# Fitting an antibody to the sulfur carrier of molybdopterin synthase

A loop tyrosine stands out on this target, the sulfur carrier subunit of bacterial molybdopterin synthase: two heavy-chain loops of the starting antibody Fv converge on it. All structures and binding outcomes here come from a prediction model, not from measurement.

Target: MTITVQFFALLRDRAGVGETKVSLPDGMTVEQAVDRLTAQFPAIVGAVSRIAFAVNREYADGQTILHDGDELALIPPVSGG

Starting design: VH: QVQLVQSGAEVKKPGSSVKVSCKASGGSISDYSISWVRQAPGQGLEWMGWIIPVIGMTNYAQKFQGRVIITADESSNTAYMELNSLKSEDTAVYYCAKDEIEKVEEFYIPADGILDIWGQGTMVTVSS VL: DIVLTQTPLSLPVSLGDQASISCRSSQSLLDSDGDNDLHWYLQKPGQSPKLLIYKASNRDSGVPDRFSGSGSGTDFTLKISRVEAEDLGVYFCSQTSRYFTYTFGAGTKLELK

The two are predicted to dock like this:
């Protein structure tokens, strides 16, 4: 399956892009997708310790199953709060 | 300072539902996330879920997914937790507690994971 | 899922003793800001939990300086330099996972021996 990953705030800066298309095995969860993304984008590793997710602009958790064409938003906390 | 005041104790039969209220004063629930945490007699604390009232978004602990419904009414400044299909194991004190929220572009998330203000608790007893 | 393991589960003390409570996390709680997202709560008998220490080492407003938190990553400690009667109760450590789910340790009961 191919999904669109959107990086917000600190994650956008570290990834060097605001979004990217990613090929994944079918039936992956959000948690599994994030683990693969840290391998592809090593600079985000320290910034994914606490993040929220949205799938197709609805909040999701790490166990949410992704489907072909989904949009996965990675939403980190803002520092200095 | 914000205060959270919960509805009174309830006695329920197995298979029924309970809806506990959590009213805020001294602040607007629209500025916070509201978590629900329960404590069975003599046991520890167990997080059930939260709501971010300003956008109506919820997040539930996997254990309670499908049984818990968390809602908010901004006009009454009140959050609610409804637990369905009650069992004797659901006998507990139910707390509401607040965390700050953080806006990240078009999204809201809990800020620090800190539950700084807690309600007084609501005893729910499930017995035959 | 992140597991928090507290030790001991029961800590009998005399008033004036130093007390030390451990919380170990199955995963690092160090965030990208360099903060440890580990918090401590005290639940006195018959009361709601109250925030005591946030982000591993910061005392909440009104918390006496005899309480101190320390640690980083996976190993955290709460210390009470001289236990007073008002300190008796159950201490919980807490964290928020990267999915904004909250986890509590099982608790440590501080009680008179």
């Amino acid at each position: 399956m191919t999904i669109t990953v959107q990086f917000f705030a600190l994650l956008r800066d570290r990834a060097g892009v605001g979004e990217t298309k990613v090929s994944l095995p079918d039936g992956m969860t959000v948690e599994q997708a994030v683990d693969r993304l840290t391998a592809q984008f090593p600079a985000i590793v320290g910034a994914v310790s606490r993040i929220a997710f949205a799938v197709n602009r609805e909040y999701a958790d790490g166990q949410t199953i992704l489907h072909d064409g989904d949009e996965l938003a990675l939403i980190p906390p803002v520092s200095g709060g | 300072q914000v205060q959270l005041v919960q509805s009174g104790a309830e006695v329920k039969k197995p298979g029924s539902s309970v809806k506990v209220s959590c009213k805020a004063s001294g602040g607007s629930i629209s500025d916070y996330s509201i978590s629900w945490v329960r404590q069975a007699p003599g046991q520890g604390l167990e997080w059930m879920g939260w709501i971010i009232p300003v956008i109506g978004m919820t997040n539930y602990a996997q254990k309670f997914q499908g049984r818990v419904i968390i809602t908010a009414d901004e006009s009454s400044n009140t959050a609610y937790m409804e637990l369905n299909s009650l069992k004797s194991e659901d006998t507990a004190v139910y707390y509401c507690a607040k965390d700050e929220i953080e806006k990240v572009e078009e999204f809201y998330i809990p800020a620090d994971g800190i539950l700084d203000i807690w309600g007084q608790g609501t005893m729910v007893t499930v017995s035959s | 899922d992140i597991v928090l393991t507290q030790t001991p589960l029961s800590l009998p003390v005399s008033l004036g003793d130093q007390a030390s409570i451990s919380c170990r996390s199955s995963q690092s709680l160090l965030d990208s800001d360099g903060d440890n997202d580990l918090h401590w709560y005290l639940q006195k008998p018959g009361q709601s939990p109250k925030l005591l220490i946030y982000k591993a080492s910061n005392r909440d407003s009104g918390v006496p300086d005899r309480f101190s938190g320390s640690g980083s990553g996976t190993d955290f400690t709460l210390k009470i330099s001289r236990v007073e009667a008002e300190d008796l109760g159950v201490y919980f450590c807490s964290q928020t996972s990267r999915y904004f789910t909250y986890t509590f340790g099982a608790g440590t009961k501080l009680e008179l021996k």

Antibody residues are marked VH or VL and numbered sequentially along each chain. Unmarked residues, including that tyrosine, Tyr59, belong to the target. Each round modifies the best design so far and is compared with it.

## CDR-H3 and the loops around it

Round 1. What does VH E106D + VL L30V + VL S32E do to the starting design?

Result: It is predicted to be harmful. VH Glu106 forms a salt bridge with Arg57, which the shorter aspartate may struggle to reach. The VL positions have little contact to lose, but the variant has no reliable pose, so the cause stays open.

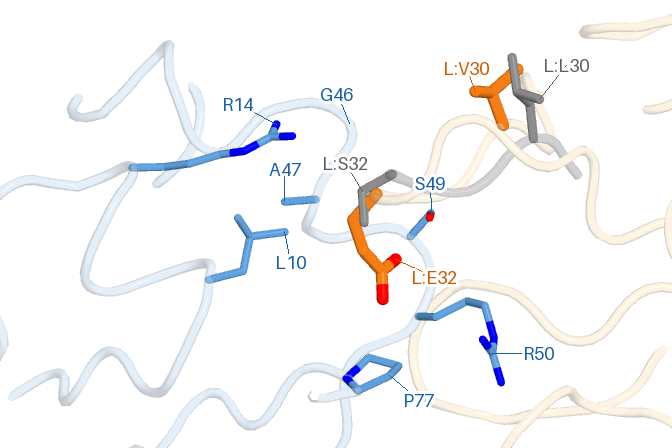
VL S32E + VL L30V near target Leu10, Arg14 and Ala47, with old side chains gray, new ones orange and target residues blue. Only one of the repeated predictions is pictured each time, with dashes for its possible hydrogen bonds; the text goes by what most predictions agree on, which may be fewer bonds.

Round 2. How does VH N59D + VH E105L + VL Y99V fare?

Result: The modelled interaction gets weaker. VH Glu105 pairs with Arg12 and hydrogen-bonds to the Ala9 backbone, while VL Tyr99 hydrogen-bonds to Glu31 and lies against Phe53. Hydrocarbon side chains cannot supply those bonds, a plausible cost. VH Asn59 has no steady partner here.

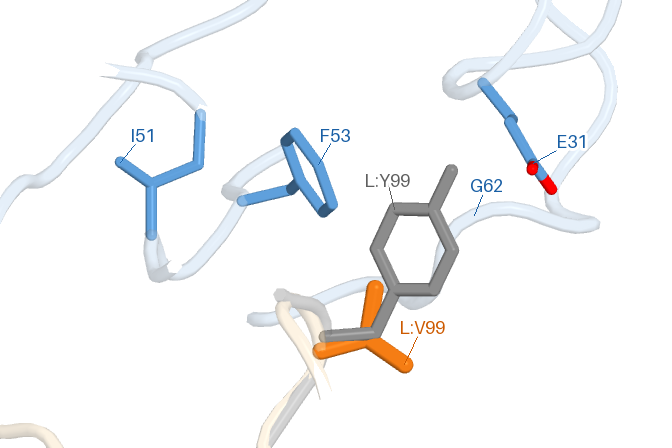
VL Y99V beside target Glu31, Phe53 and Gly62.

Round 3. What follows from VH F107E + VL D31I + VL T96N?

Result: A predicted loss. VH Phe107 rests on a largely hydrophobic patch of Phe8, Ala54, Tyr59 and Ile75, where burying a carboxylate is probably costly. The two original VL residues hardly engage the target.

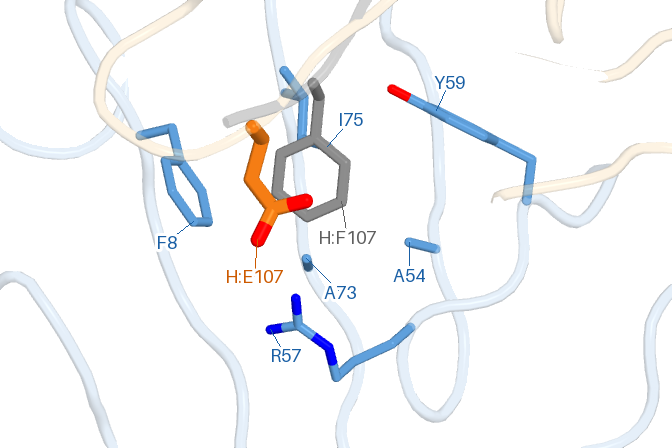
VH F107E among target Phe8, Ala54, Tyr59 and Ile75.

Round 4. What about VH I55V + VH F107V + VH A111D?

Result: The variant is less likely to bind, by the model. Both valines shrink side chains that touch Tyr59, perhaps leaving gaps. VH Ala111 bonds to Arg50 through its backbone, and the pose is too uncertain to show what aspartate does there.

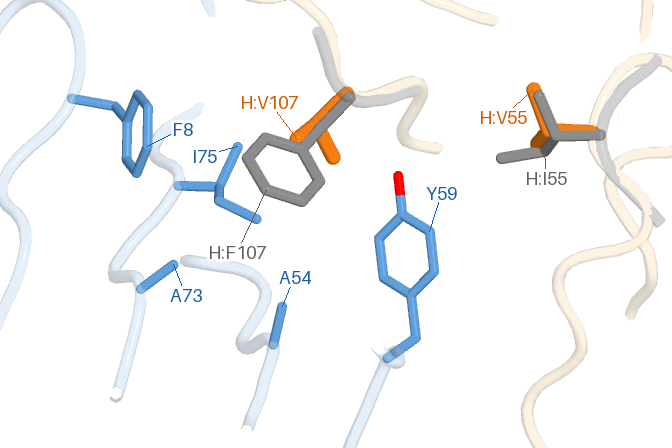
VH F107V + VH I55V, laid onto the earlier pose, near target Phe8, Tyr59 and Ile75.

Round 5. How does the model respond to VH F107R + VL D31E + VL Y99F?

Result: The set is expected to reduce affinity. Arginine brings charge to the hydrophobic patch, and VL Phe99 lacks the hydroxyl for bonding to Glu31. Either may matter more than lengthening the unengaged VL Asp31.

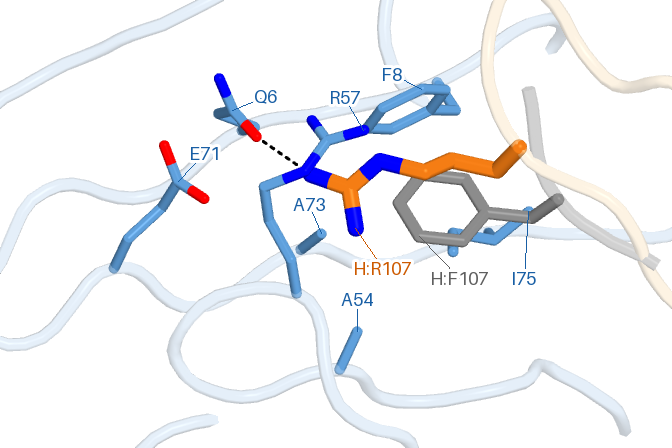
VH F107R with target Phe8, Ala54, Arg57 and Ile75.

Round 6. What is the effect of VH I109Y + VL S97G + VL F100W?

Result: Predicted binding weakens, and the starting design remains the best so far. VH Ile109 touches Ala52 and Pro77, and VL Phe100 lies along Arg50, Ile51 and Ala52. Two larger side chains may crowd Ala52, while glycine may loosen CDR-L3.

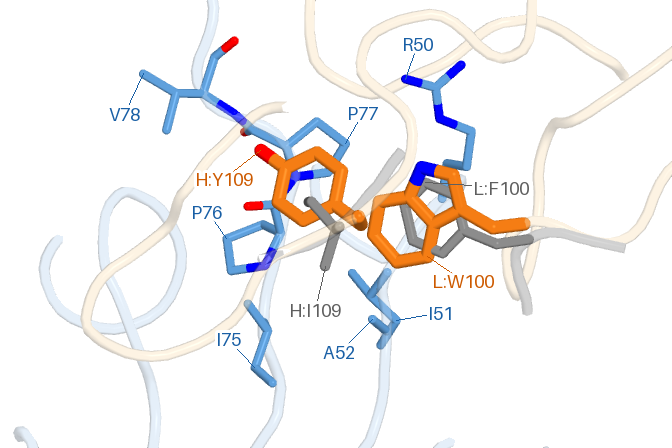
VL F100W + VH I109Y, laid onto the earlier pose, near target Arg50, Ala52 and Pro77.

Round 7. What does VH F107W do alone?

Result: It is expected to enhance affinity and is carried forward. Tryptophan keeps the contacts with Phe8, Ala54, Tyr59 and Ile75 and also reaches Arg57 and Ala73. Nearby, VH Trp50 now meets Tyr59, and VH Met57 meets Glu58. The broader ring appears to fill the patch more fully, consistent with the losses in sets that put a small or charged residue here.

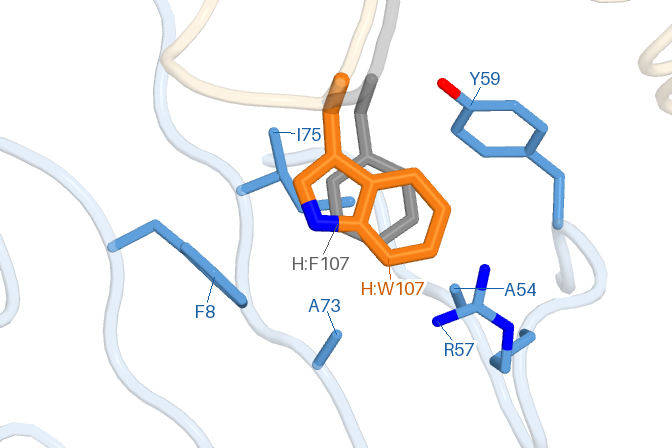
VH F107W among target Phe8, Ala54, Arg57, Tyr59, Ala73 and Ile75.

## CDR-H2, CDR-L3 and their neighbours

Round 8. What happens with VH W50L + VH E105V + VH W107F?

Result: A large predicted loss, with no dependable pose. The set undoes the previous gain, removes the VH Trp50 ring from Tyr59 and takes away the acid that pairs with Arg12. Their shares cannot be separated.

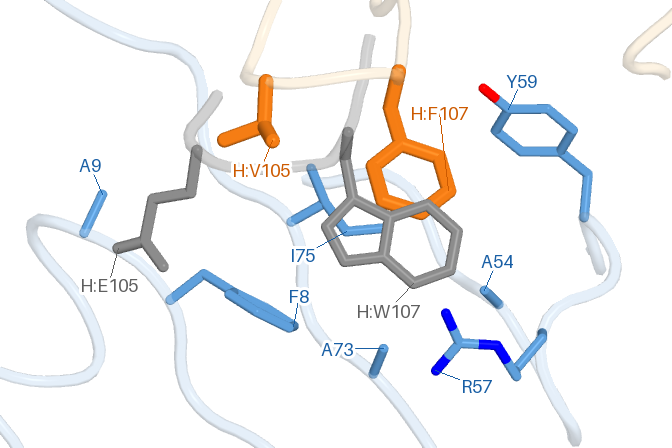
VH W107F + VH E105V near target Phe8, Ala9 and Tyr59.

Round 9. How does VH M57K + VL D37E + VL F100S compare?

Result: The modelled interaction gets stronger, and all three changes are kept. VH Lys57 still lies against Tyr59 and adds a salt bridge to Glu58. VL Glu37 forms a salt bridge with Arg50, which the shorter aspartate only grazes in the preceding design. VL Ser100 gives up the ring's packing on Arg50, Ile51, Ala52 and Pro77, instead bonding to the Ala60 backbone and touching Asp61. VH Gln62 also engages Asp61, and VH Asn59 meets Tyr59. Better polar pairing may outweigh the lost packing.

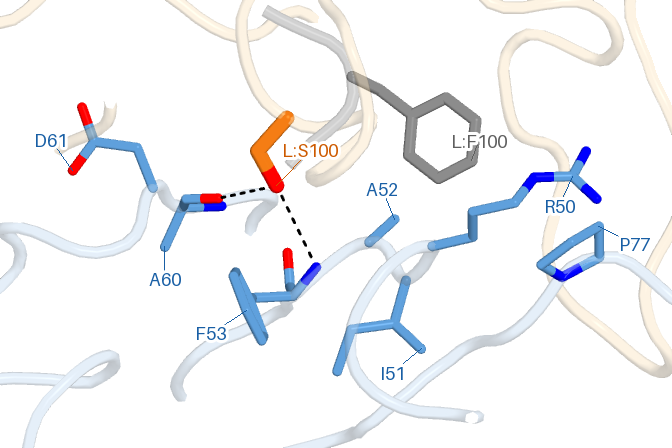
VL F100S with target Arg50, Ala52, Ala60 and Asp61.

Round 10. What comes of VH N59D + VH A111S + VL S97Y?

Result: The combination is predicted to be harmful. VL Tyr97 gains a hydrogen bond to the Ser49 backbone, and the VH Ser111 backbone bonds to Arg50. However, VH Asp59 trades contact with Tyr59 for a place near the like-charged Asp61, and VH Gln62 loses its hold on Asp61. Repulsion may outweigh the new bonds.

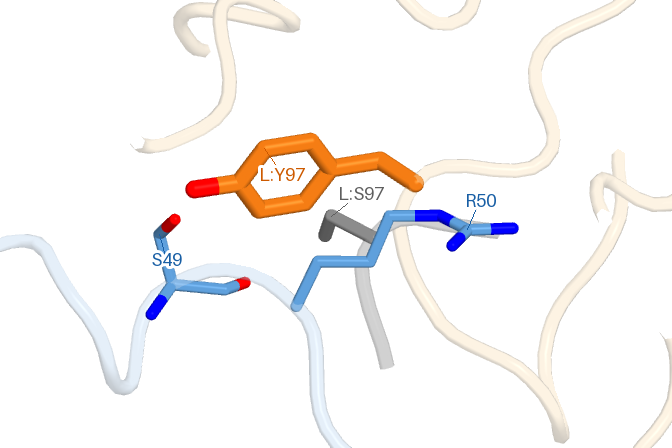
VL S97Y beside target Ser49 and Arg50.

Round 11. Where does VL S32Y + VL R98H + VL T101P lead?

Result: To a large predicted gain, making this the best design so far. Where serine only brushes Gly46 and Ala47, VL Tyr32 covers them along with Leu10 and Arg14, hydrogen-bonding to Arg14 and, through its backbone, to Ser49. VL His98 exchanges arginine's bond to the Val48 backbone for bonds to the Ser49 and Ile51 backbones, and nestles against Arg50 and Phe53. VL Pro101 settles on Asp61 and may stiffen its loop. The light chain seems to fit more closely, though no single change can claim the credit.

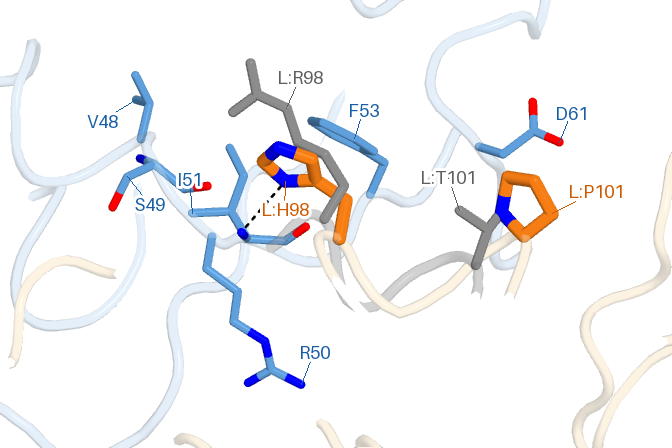
VL R98H + VL T101P near target Ser49, Ile51, Phe53 and Asp61.

Round 12. What does VL H98K + VL Y99W + VL P101D do?

Result: Binding becomes far less likely, by the model. VL Lys98 loses histidine's hydrogen bonds. VL Trp99 still touches Ile51 and Ala52 but lacks the bond that tyrosine now makes to Arg50. VL Asp101 has no steady contact, possibly because Asp61 repels it. The salt bridge from VH Lys57 to Glu58 also disappears, suggesting a wider disturbance.

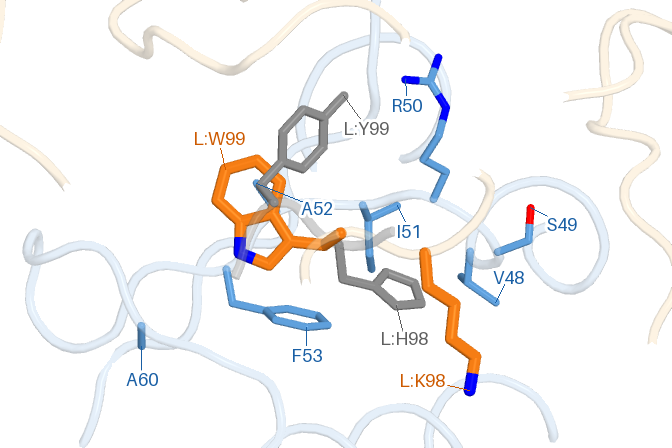
VL Y99W + VL H98K along target Ser49, Arg50, Ile51 and Ala52.

## Around Tyr59, Ile75 and the helices

Round 13. How does VH N59M fare alone?

Result: It is predicted to be harmless but no real help, so asparagine stays. Methionine keeps the Tyr59 contact and replaces a hydrogen bond to the Ala60 backbone with packing on Ala60, apparently an even trade.

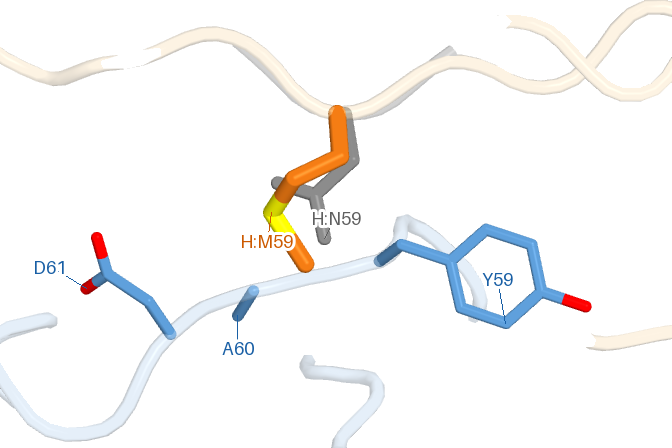
VH N59M beside target Tyr59, Ala60 and Asp61.

Round 14. What is expected of VH I52A + VH I109Y + VL S100I?

Result: The modelled interaction gets much weaker. VH Ile109 now rests on Ile75, where tyrosine may be too bulky, echoing round 6. VH Ile52 and VL Ser100 only skim the target, and without a trustworthy pose the contacts cannot settle the cause.

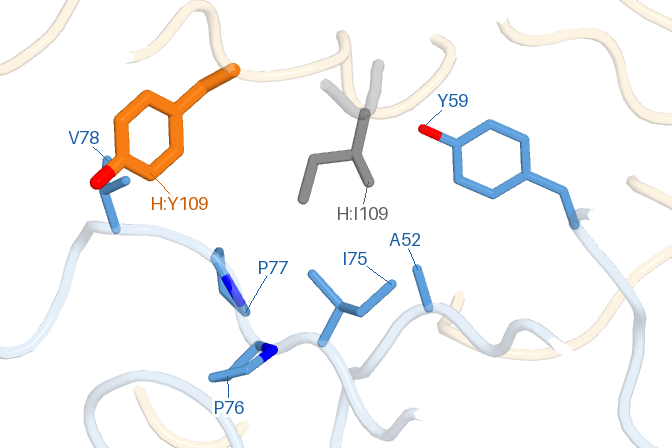
VH I109Y, laid onto the earlier pose, near target Ala52, Ile75 and Pro77.

Round 15. What follows from VH W107F + VL Y32S + VL P101T?

Result: These reversions are expected to reduce affinity sharply. They remove the indole that reaches Arg57 and Ala73, the tyrosine against the helices and the proline on Asp61. VL His98 remains, but it does not sustain a confident prediction without them.

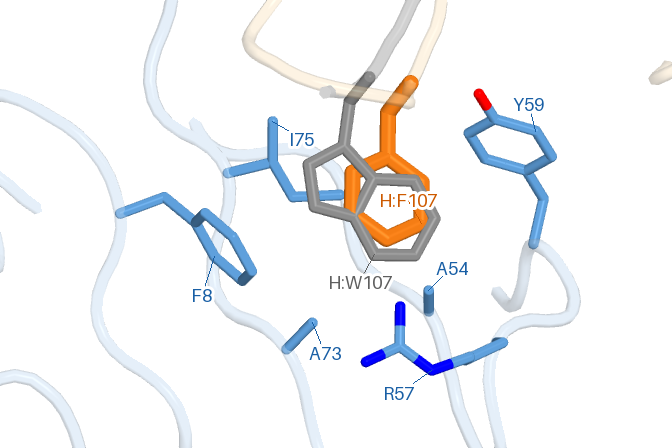
VH W107F among target Phe8, Arg57, Tyr59 and Ala73.

## The interface as a whole

The best design overall comes from round 11 and is far more likely to bind than the start, by the model. It carries VH M57K + VH F107W + VL S32Y + VL D37E + VL R98H + VL F100S + VL T101P.

Final design: VH: QVQLVQSGAEVKKPGSSVKVSCKASGGSISDYSISWVRQAPGQGLEWMGWIIPVIGKTNYAQKFQGRVIITADESSNTAYMELNSLKSEDTAVYYCAKDEIEKVEEWYIPADGILDIWGQGTMVTVSS VL: DIVLTQTPLSLPVSLGDQASISCRSSQSLLDYDGDNELHWYLQKPGQSPKLLIYKASNRDSGVPDRFSGSGSGTDFTLKISRVEAEDLGVYFCSQTSHYSPYTFGAGTKLELK

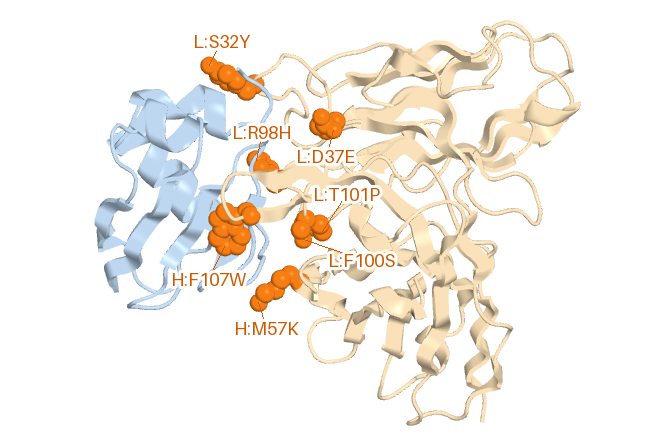
The whole final complex, with the target pale blue, the binder pale orange and side chains that differ from the start as orange spheres.

The predictions favor a large aromatic at VH 107, on the patch formed by Phe8, Ala54, Tyr59 and Ile75. Tryptophan there is the only gain traced to a single change. Around it they favor complementary charges: VH Glu105 for Arg12, VH Glu106 for Arg57, VH Lys57 for Glu58 and VL Glu37 for Arg50. In the light chain they favor rings that also hydrogen-bond, with VL Tyr32 against the helices and VL His98 and VL Tyr99 along Ser49 to Phe53, followed by compact VL Ser100 and VL Pro101. VH 59 accepts either asparagine or methionine.

The evidence on what to avoid comes from combined changes and is less certain. The predictions disfavor small or charged residues at VH 107, hydrophobic replacements for VH Glu105, tyrosine at VH 109, and new acids facing Asp61 from VH 59 or VL 101.